Editing a nanobody against a Falsirhodobacter Lrp/AsnC family transcriptional regulator

The target regulator: MICVFVQFRCAPGKTYEVADAIYDREVVSELYSTSGEWDLMAKVYIPEGSDVGHWLSERLFDIPHIQRTLTTMTFKAF

The starting nanobody: DVQLQESGGGSVQAGGSLTLSCTASGLDVNKVRNGWYRQAPGKERELIATIYTRRFFIYKDSVQGRFIITRDNTGDNTKSTVTLQMNRLKPEDTAVYYCNTRDRTTKEDTWGQGTRVTVSS

Here is the predicted structure of the unmutated complex.
């Protein structure tokens, strides 16, 4: 499993609907609201050898009202 | 039947803190989400915080960093206590605060009767 962090920018007023959908997909280990330019931050475990962009698109990015995403890869936990 | 009992409202000066509590019973704690809403005079009721699990919680921007939602469940998962710690209160936080449960399958909402919070300058 590899760990990535995904930040979401949601359409105005839609953050809670997006969060509900993310939770129901059962693919995210942690989800938090954030301040600033992003609305949500998710911690996601992905199978090794997967195409990360494709894996996330199939399971998360089809949720309505997501305007932008940023995926941050991790290399080593300290 | 889901039953909600709220407590903790009152009056406080700006910069102060209050803790709201909501005891929920008659539910399966694993099948609901909990939320706090507020309604200021002349405004629509707004969702300010939700919690699904200890690691899944969402705040409205205006309360982010000041309010903390937590949930403690009983060992048999039929009751929960949902807490909203409100810090650095401002006059614009003055409202009636409602706790809420939503069944995640049926999408049915249950509401508390509300508790008034007044923040004076």

The site combined a target helix, carrying Tyr16, Ala19, Asp20, Tyr23 and Asp24, with a strand running from Ser29 to Ser33 and nearby Leu40. The binder's CDR2 lay along that strand and reached over to the helix, while its CDR3 met target Tyr23 and Asp24. Numbering is sequential along each chain and follows no antibody scheme.

All structures and binding effects here were computed, not measured. Each variant was made from the best design so far, the parent, and its edits were kept only where stated.

I58T weakened the predicted association with the target relative to the starting parent. Binder Ile58, in CDR2, had sat between helix and strand against target Tyr16, Ala19, Leu31, Tyr32, Ser33 and Leu40. The threonine variant could not be placed reliably, perhaps because a hydroxyl suited this largely nonpolar pocket poorly.

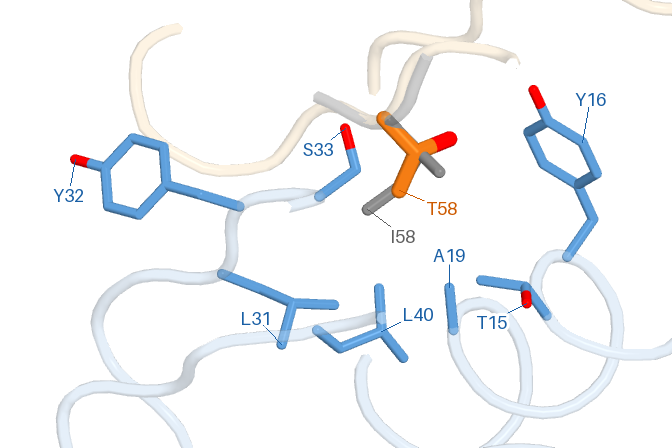
I58T near target Tyr16, Ala19 and Leu31, with the old side chain gray, the new one orange and target residues blue. Dashes in these pictures mark polar contacts in a single prediction; some don't hold up in repeat predictions, and the text doesn't count them.

N34M, in CDR1, was predicted to be roughly binding-neutral. Neither side chain made lasting contact with the target. A salt bridge appeared between binder Arg33 and target Asp20, without evident benefit.

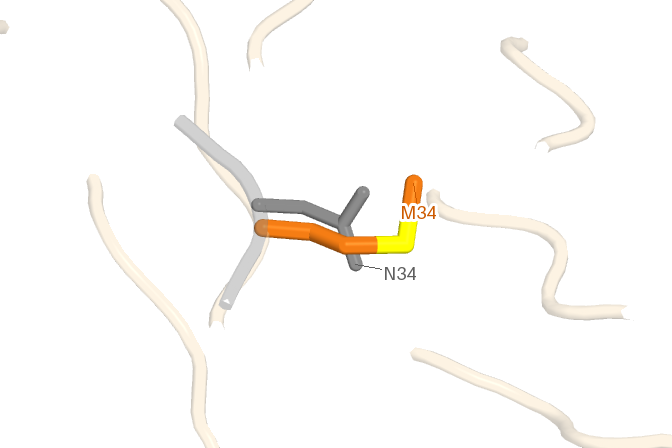
N34M, with no target residue close enough to draw.

The binder with R55K, F56W, F57E and I58M was expected to bind far less avidly than the parent. This CDR2 stretch had paired with the backbone of target Leu31, while binder Arg55 formed a salt bridge to target Glu30 and binder Phe56 covered target Tyr23 and Val28. No dependable complex emerged, and no single edit could be blamed.

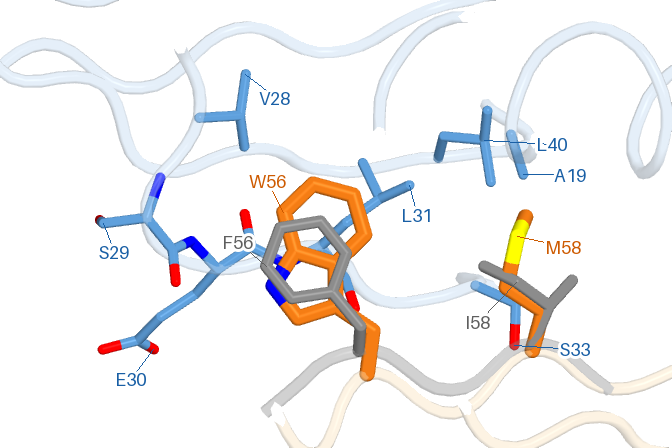
I58M and F56W, laid onto the parent's pose, near target Ala19, Val28 and Leu31.

Carrying I58S, the design was modelled as a weaker binder than the parent, and its placement was uncertain. Like threonine, serine probably offered too little nonpolar surface to the pocket between target Tyr16 and Leu31.

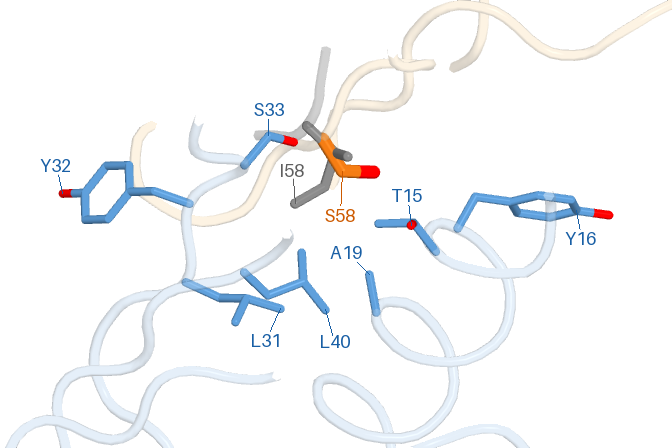
I58S among target Tyr16, Ala19, Leu31 and Leu40.

F56M, F57T and D103N strengthened the predicted association, and this variant became the parent. Binder Met56 kept the phenylalanine's partners and added target Ser29. Binder Thr57 gave up packing against target Tyr32 but paired with the backbone of Ser33 as well as Leu31, suggesting a better-seated strand. CDR3 position 103 made no stable contact either way. Elsewhere, binder Arg33 and Arg104 gained salt bridges to target Asp20 and Glu26, respectively. The credit belonged to the edits as a set.

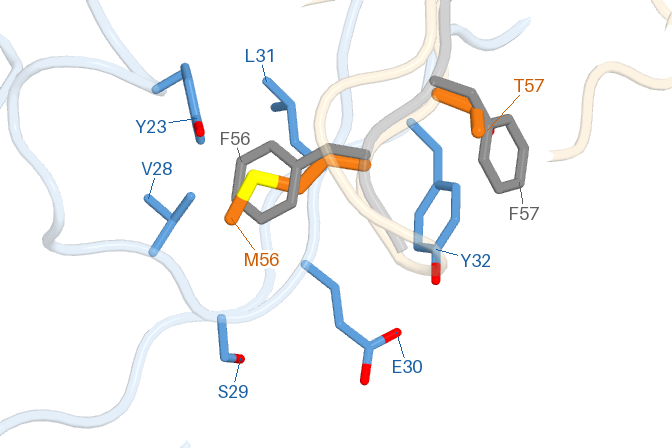
F56M and F57T beside target Tyr23, Ser29, Leu31 and Tyr32.

Applied to this parent, N30Y was predicted to disfavor binding strongly. Binder Asn30, in CDR1, had only grazed target Tyr23, yet the variant had no reliable binding mode. So faint a contact did not explain the loss.

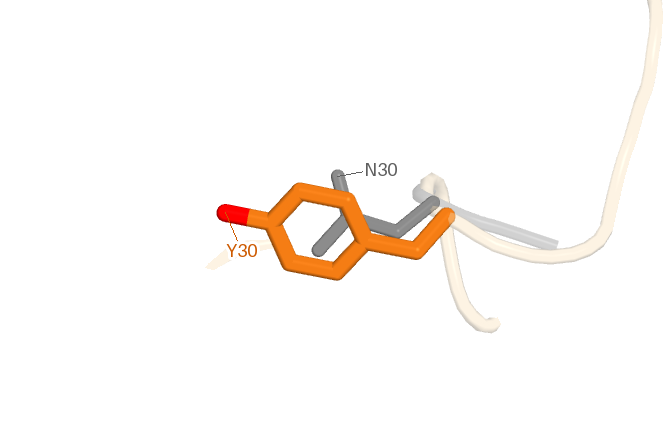
N30Y laid onto the parent's pose, with no target residue near enough to draw.

With K31R, T50F, R54P and M56F, the binder was expected to bind more avidly, and all four edits were carried forward. Binder Phe50 packed against target Tyr16, which threonine had merely brushed, and the restored Phe56 lay against target Ala19, Tyr23 and Leu31. Binder Pro54 skimmed target Tyr32, and binder Arg31 had no consistent partner. More aromatic packing on the helix may have helped, though no edit was isolated.

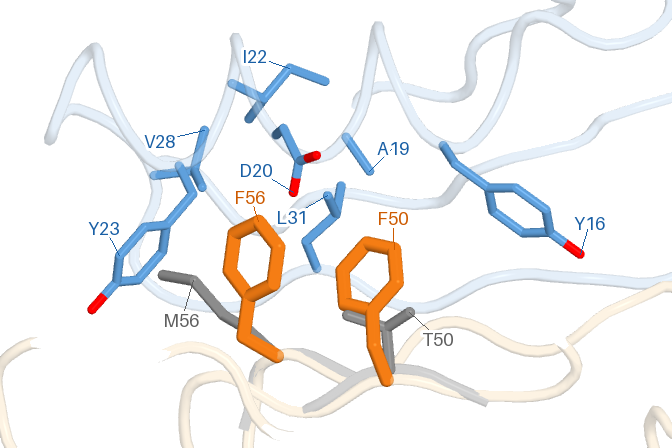
M56F and T50F near target Tyr16, Ala19, Tyr23 and Leu31.

Carrying Y52F, F56S, I58M and R102Y, the design was predicted to be a much weaker binder, with no settled placement. The edits removed the hydroxyl through which binder Tyr52 bonded to target Asp20, took away the Phe56 ring, reshaped the pocket residue and replaced an arginine at the fringe of target Asp20. Any of these could have contributed.

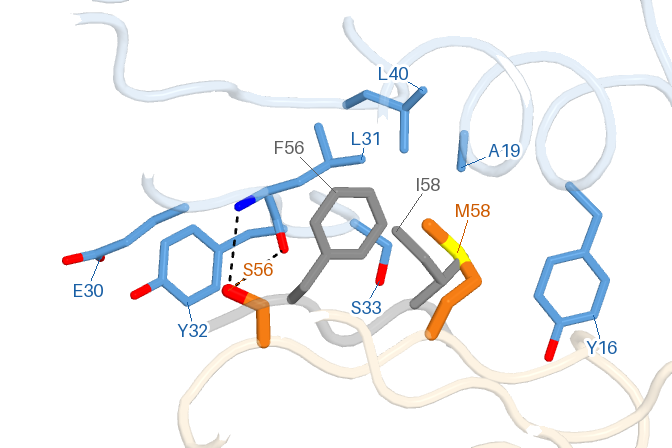
I58M and F56S near target Tyr16, Ala19 and Leu31.

F50T, F56M and I58V left the computed association about the same, so the parent stayed. Binder Thr50 still met target Tyr16, Met56 shifted from the helix toward target Val28 through Leu31, and Val58 touched target Tyr16, Ser33 and Leu40. Either each edit mattered little or gains and losses cancelled.

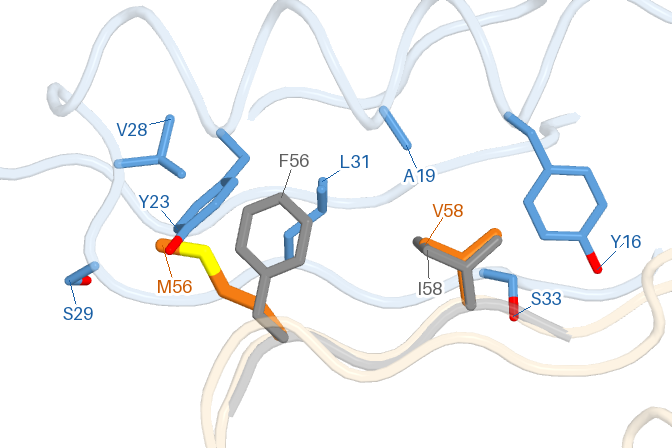
I58V and F56M near target Tyr16, Val28, Leu31 and Ser33.

Together, R33Y, T53M, R55S and T57F were predicted to disfavor binding heavily, and gave no trustworthy complex. Binder Arg33 and Arg55 had formed salt bridges with target Asp20 and Glu30. Losing both charges at an acidic site was a plausible cause, inseparable from the added bulk at binder positions 53 and 57.

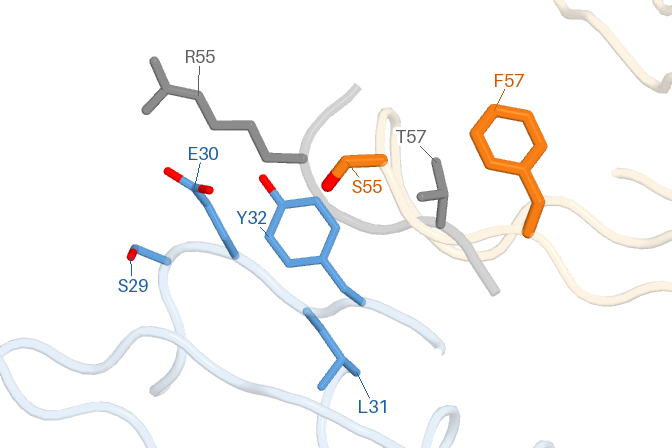
R55S and T57F along target Ser29 to Tyr32.

The binder with F50W, I58F, Y59W and R104I was expected to bind far less avidly, and could not be positioned with confidence. Larger rings may have crowded target Tyr16 and Ser33, while isoleucine could not replace binder Arg104's salt bridges to target Asp24 and Glu26.

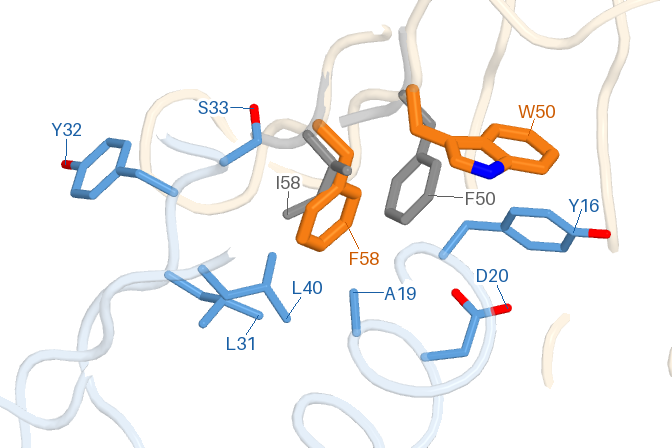
I58F and F50W near target Tyr16, Asp20 and Ser33.

Carrying F56I, T57Q, I58L and Y59I, the design was modelled as a much weaker binder with no clear docking geometry. Binder residues 57 and 59 had bonded to the target strand through their backbones, while 56 and 58 packed between strand and helix. The packing residues stayed hydrophobic, hinting that shape also mattered.

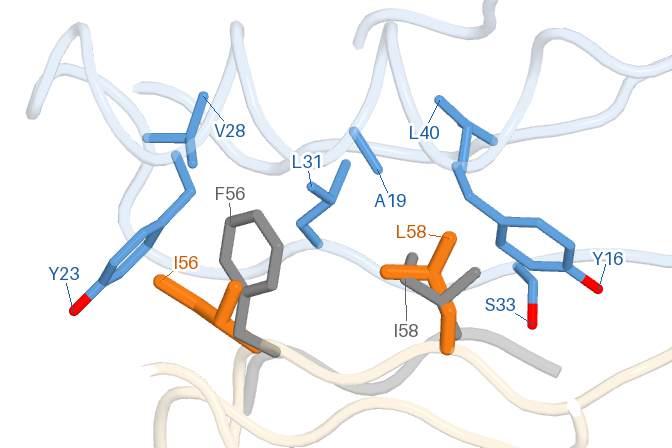
I58L and F56I near target Tyr16, Tyr23 and Leu31.

N30Y, tried on the current parent, weakened the predicted association. Neither residue held a target contact, and although binder Phe50 and Tyr52 gained packing against target Ala19 and Asp20, nothing at the interface accounted for the decline.

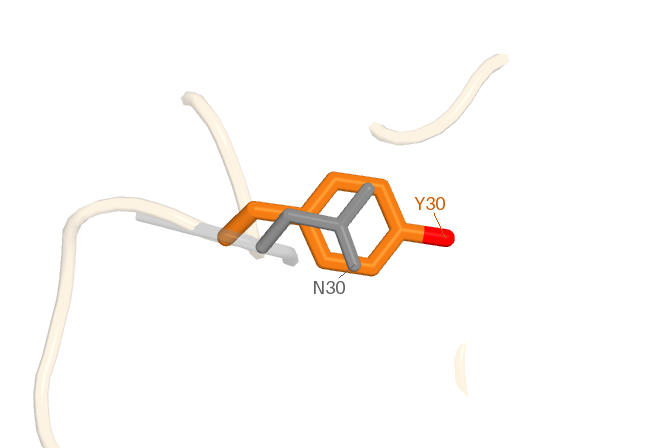
N30Y, with no target residue within drawing range.

I58V alone was predicted to favor binding strongly, and this variant became the parent. Binder Val58 kept target Tyr16 and Ser33, let go of Ala19, Leu31 and Tyr32, and picked up Leu40. Valine is branched like isoleucine but a carbon smaller, and lacks threonine's hydroxyl, so it may have fitted a tight, nonpolar pocket more comfortably. Its benefit had apparently been offset earlier by the F50T and F56M pair.

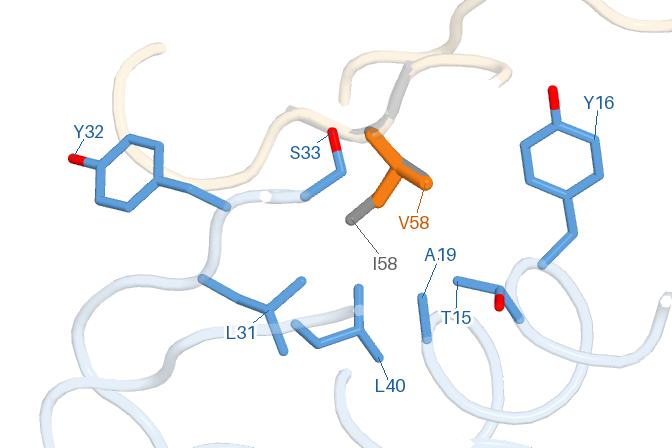
I58V among target Tyr16, Leu31, Ser33 and Leu40.

The binder with Y52F was expected to bind far less avidly than this parent. The new ring still rested on target Tyr23 and also touched Asp20, but the hydrogen bond to Asp20 was gone. Since only a hydroxyl had been removed, that bond was the likeliest explanation.

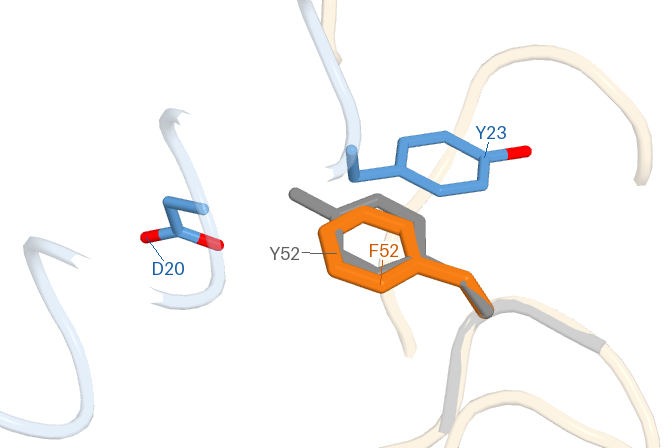
Y52F beside target Asp20 and Tyr23.

Carrying F50W, F56D and K107Y, the design was predicted to be a much weaker binder and lacked a credible pose. Binder Phe56 had nestled among target Ala19, Ile22, Tyr23, Val28 and Leu31, probably a costly place for a charge. The variant also enlarged the ring beside target Tyr16 and removed the lysine that paired with target Asp24.

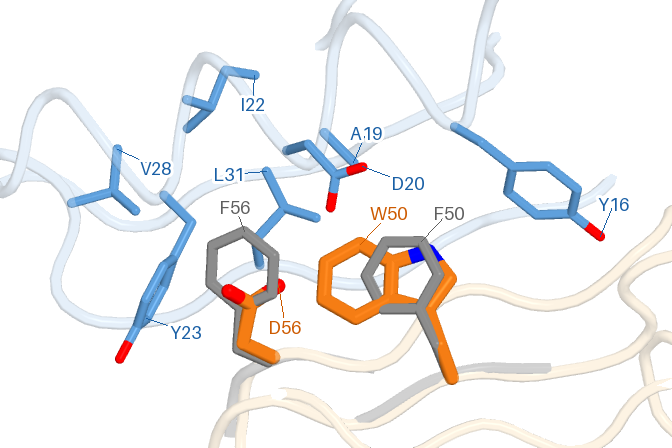
F56D and F50W, laid onto the parent's pose, near target Tyr16, Ile22 and Tyr23.

R33L, R55K, T57R and K107T greatly weakened the computed association, leaving the arrangement unresolved. Binder Arg33 and Lys107 had paired with target Asp20 and Asp24. A new arginine along the strand apparently could not make up for those lost charges, and may have done harm itself.

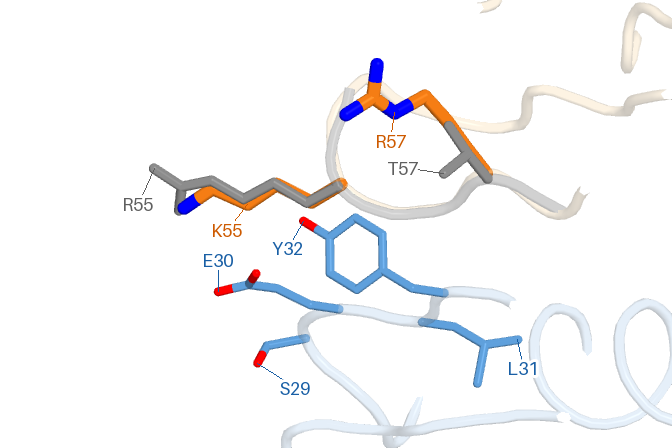
R55K and T57R beside target Glu30, Leu31 and Tyr32.

Applied together, T53W, R55K, T57Y and R104K were predicted to disfavor binding sharply. The strand pairing survived and binder Tyr57 added packing against target Tyr32, while Trp53 found no lasting partner. However, binder Lys104 lacked arginine's salt bridges to target Asp24 and Glu26, Phe56 lost target Ala19 and Ile22, and Val58 lost target Leu40. Conserving charge and backbone bonds seemed insufficient.

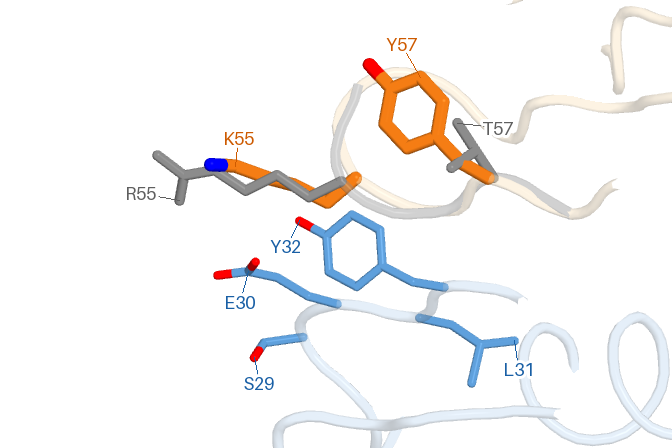
R55K and T57Y along target Ser29 to Tyr32.

The binder with F50Y, R55W and V58I was expected to bind far less avidly. Binder Tyr50 added hydrogen bonds to target Tyr16 and Asp20, Trp55 kept the contacts with target Glu30 and Leu31, and Ile58 traded target Leu40 for Ala19 and Leu31. Undoing the valine edit probably contributed, though the other edits were not tested separately.

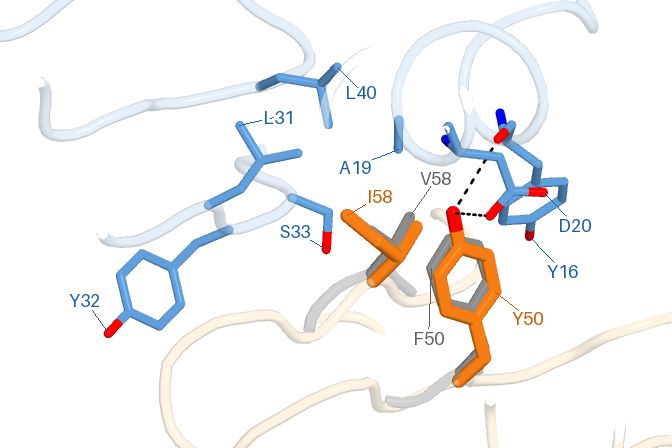
V58I and F50Y near target Tyr16, Asp20, Leu31 and Leu40.

The best design was the parent produced by the lone I58V edit. It carried K31R, T50F, R54P, F57T, I58V and D103N, and was predicted to bind far better than the start, with a confidently modelled interface.

Its sequence: DVQLQESGGGSVQAGGSLTLSCTASGLDVNRVRNGWYRQAPGKERELIAFIYTPRFTVYKDSVQGRFIITRDNTGDNTKSTVTLQMNRLKPEDTAVYYCNTRNRTTKEDTWGQGTRVTVSS

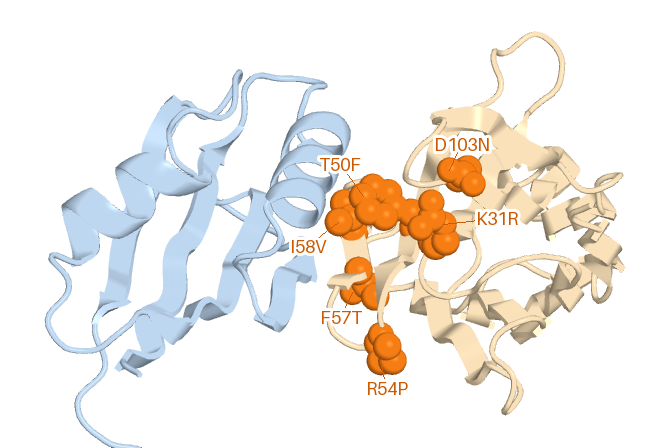
The final complex, with the target pale blue, the binder pale orange and side chains that differ from the start as orange spheres.

Overall, the predictions favored a CDR2 whose backbone, at binder positions 55, 57 and 59, hydrogen-bonded to target Leu31 and Ser33. The clearest side-chain preferences were a compact, nonpolar valine at binder position 58 and a tyrosine at 52 offering its hydroxyl to target Asp20. Supported only by grouped edits were binder Phe50 against target Tyr16, Phe56 in the hydrophobic patch around target Tyr23, a modest threonine at 57, and binder Arg33, Arg104 and Lys107 facing target Asp20, Asp24 and Glu26. The predictions argued against small polar residues at binder position 58, tyrosine at 30, and combinations that stripped those positive charges, made position 56 polar or loaded CDR2 with bulkier rings.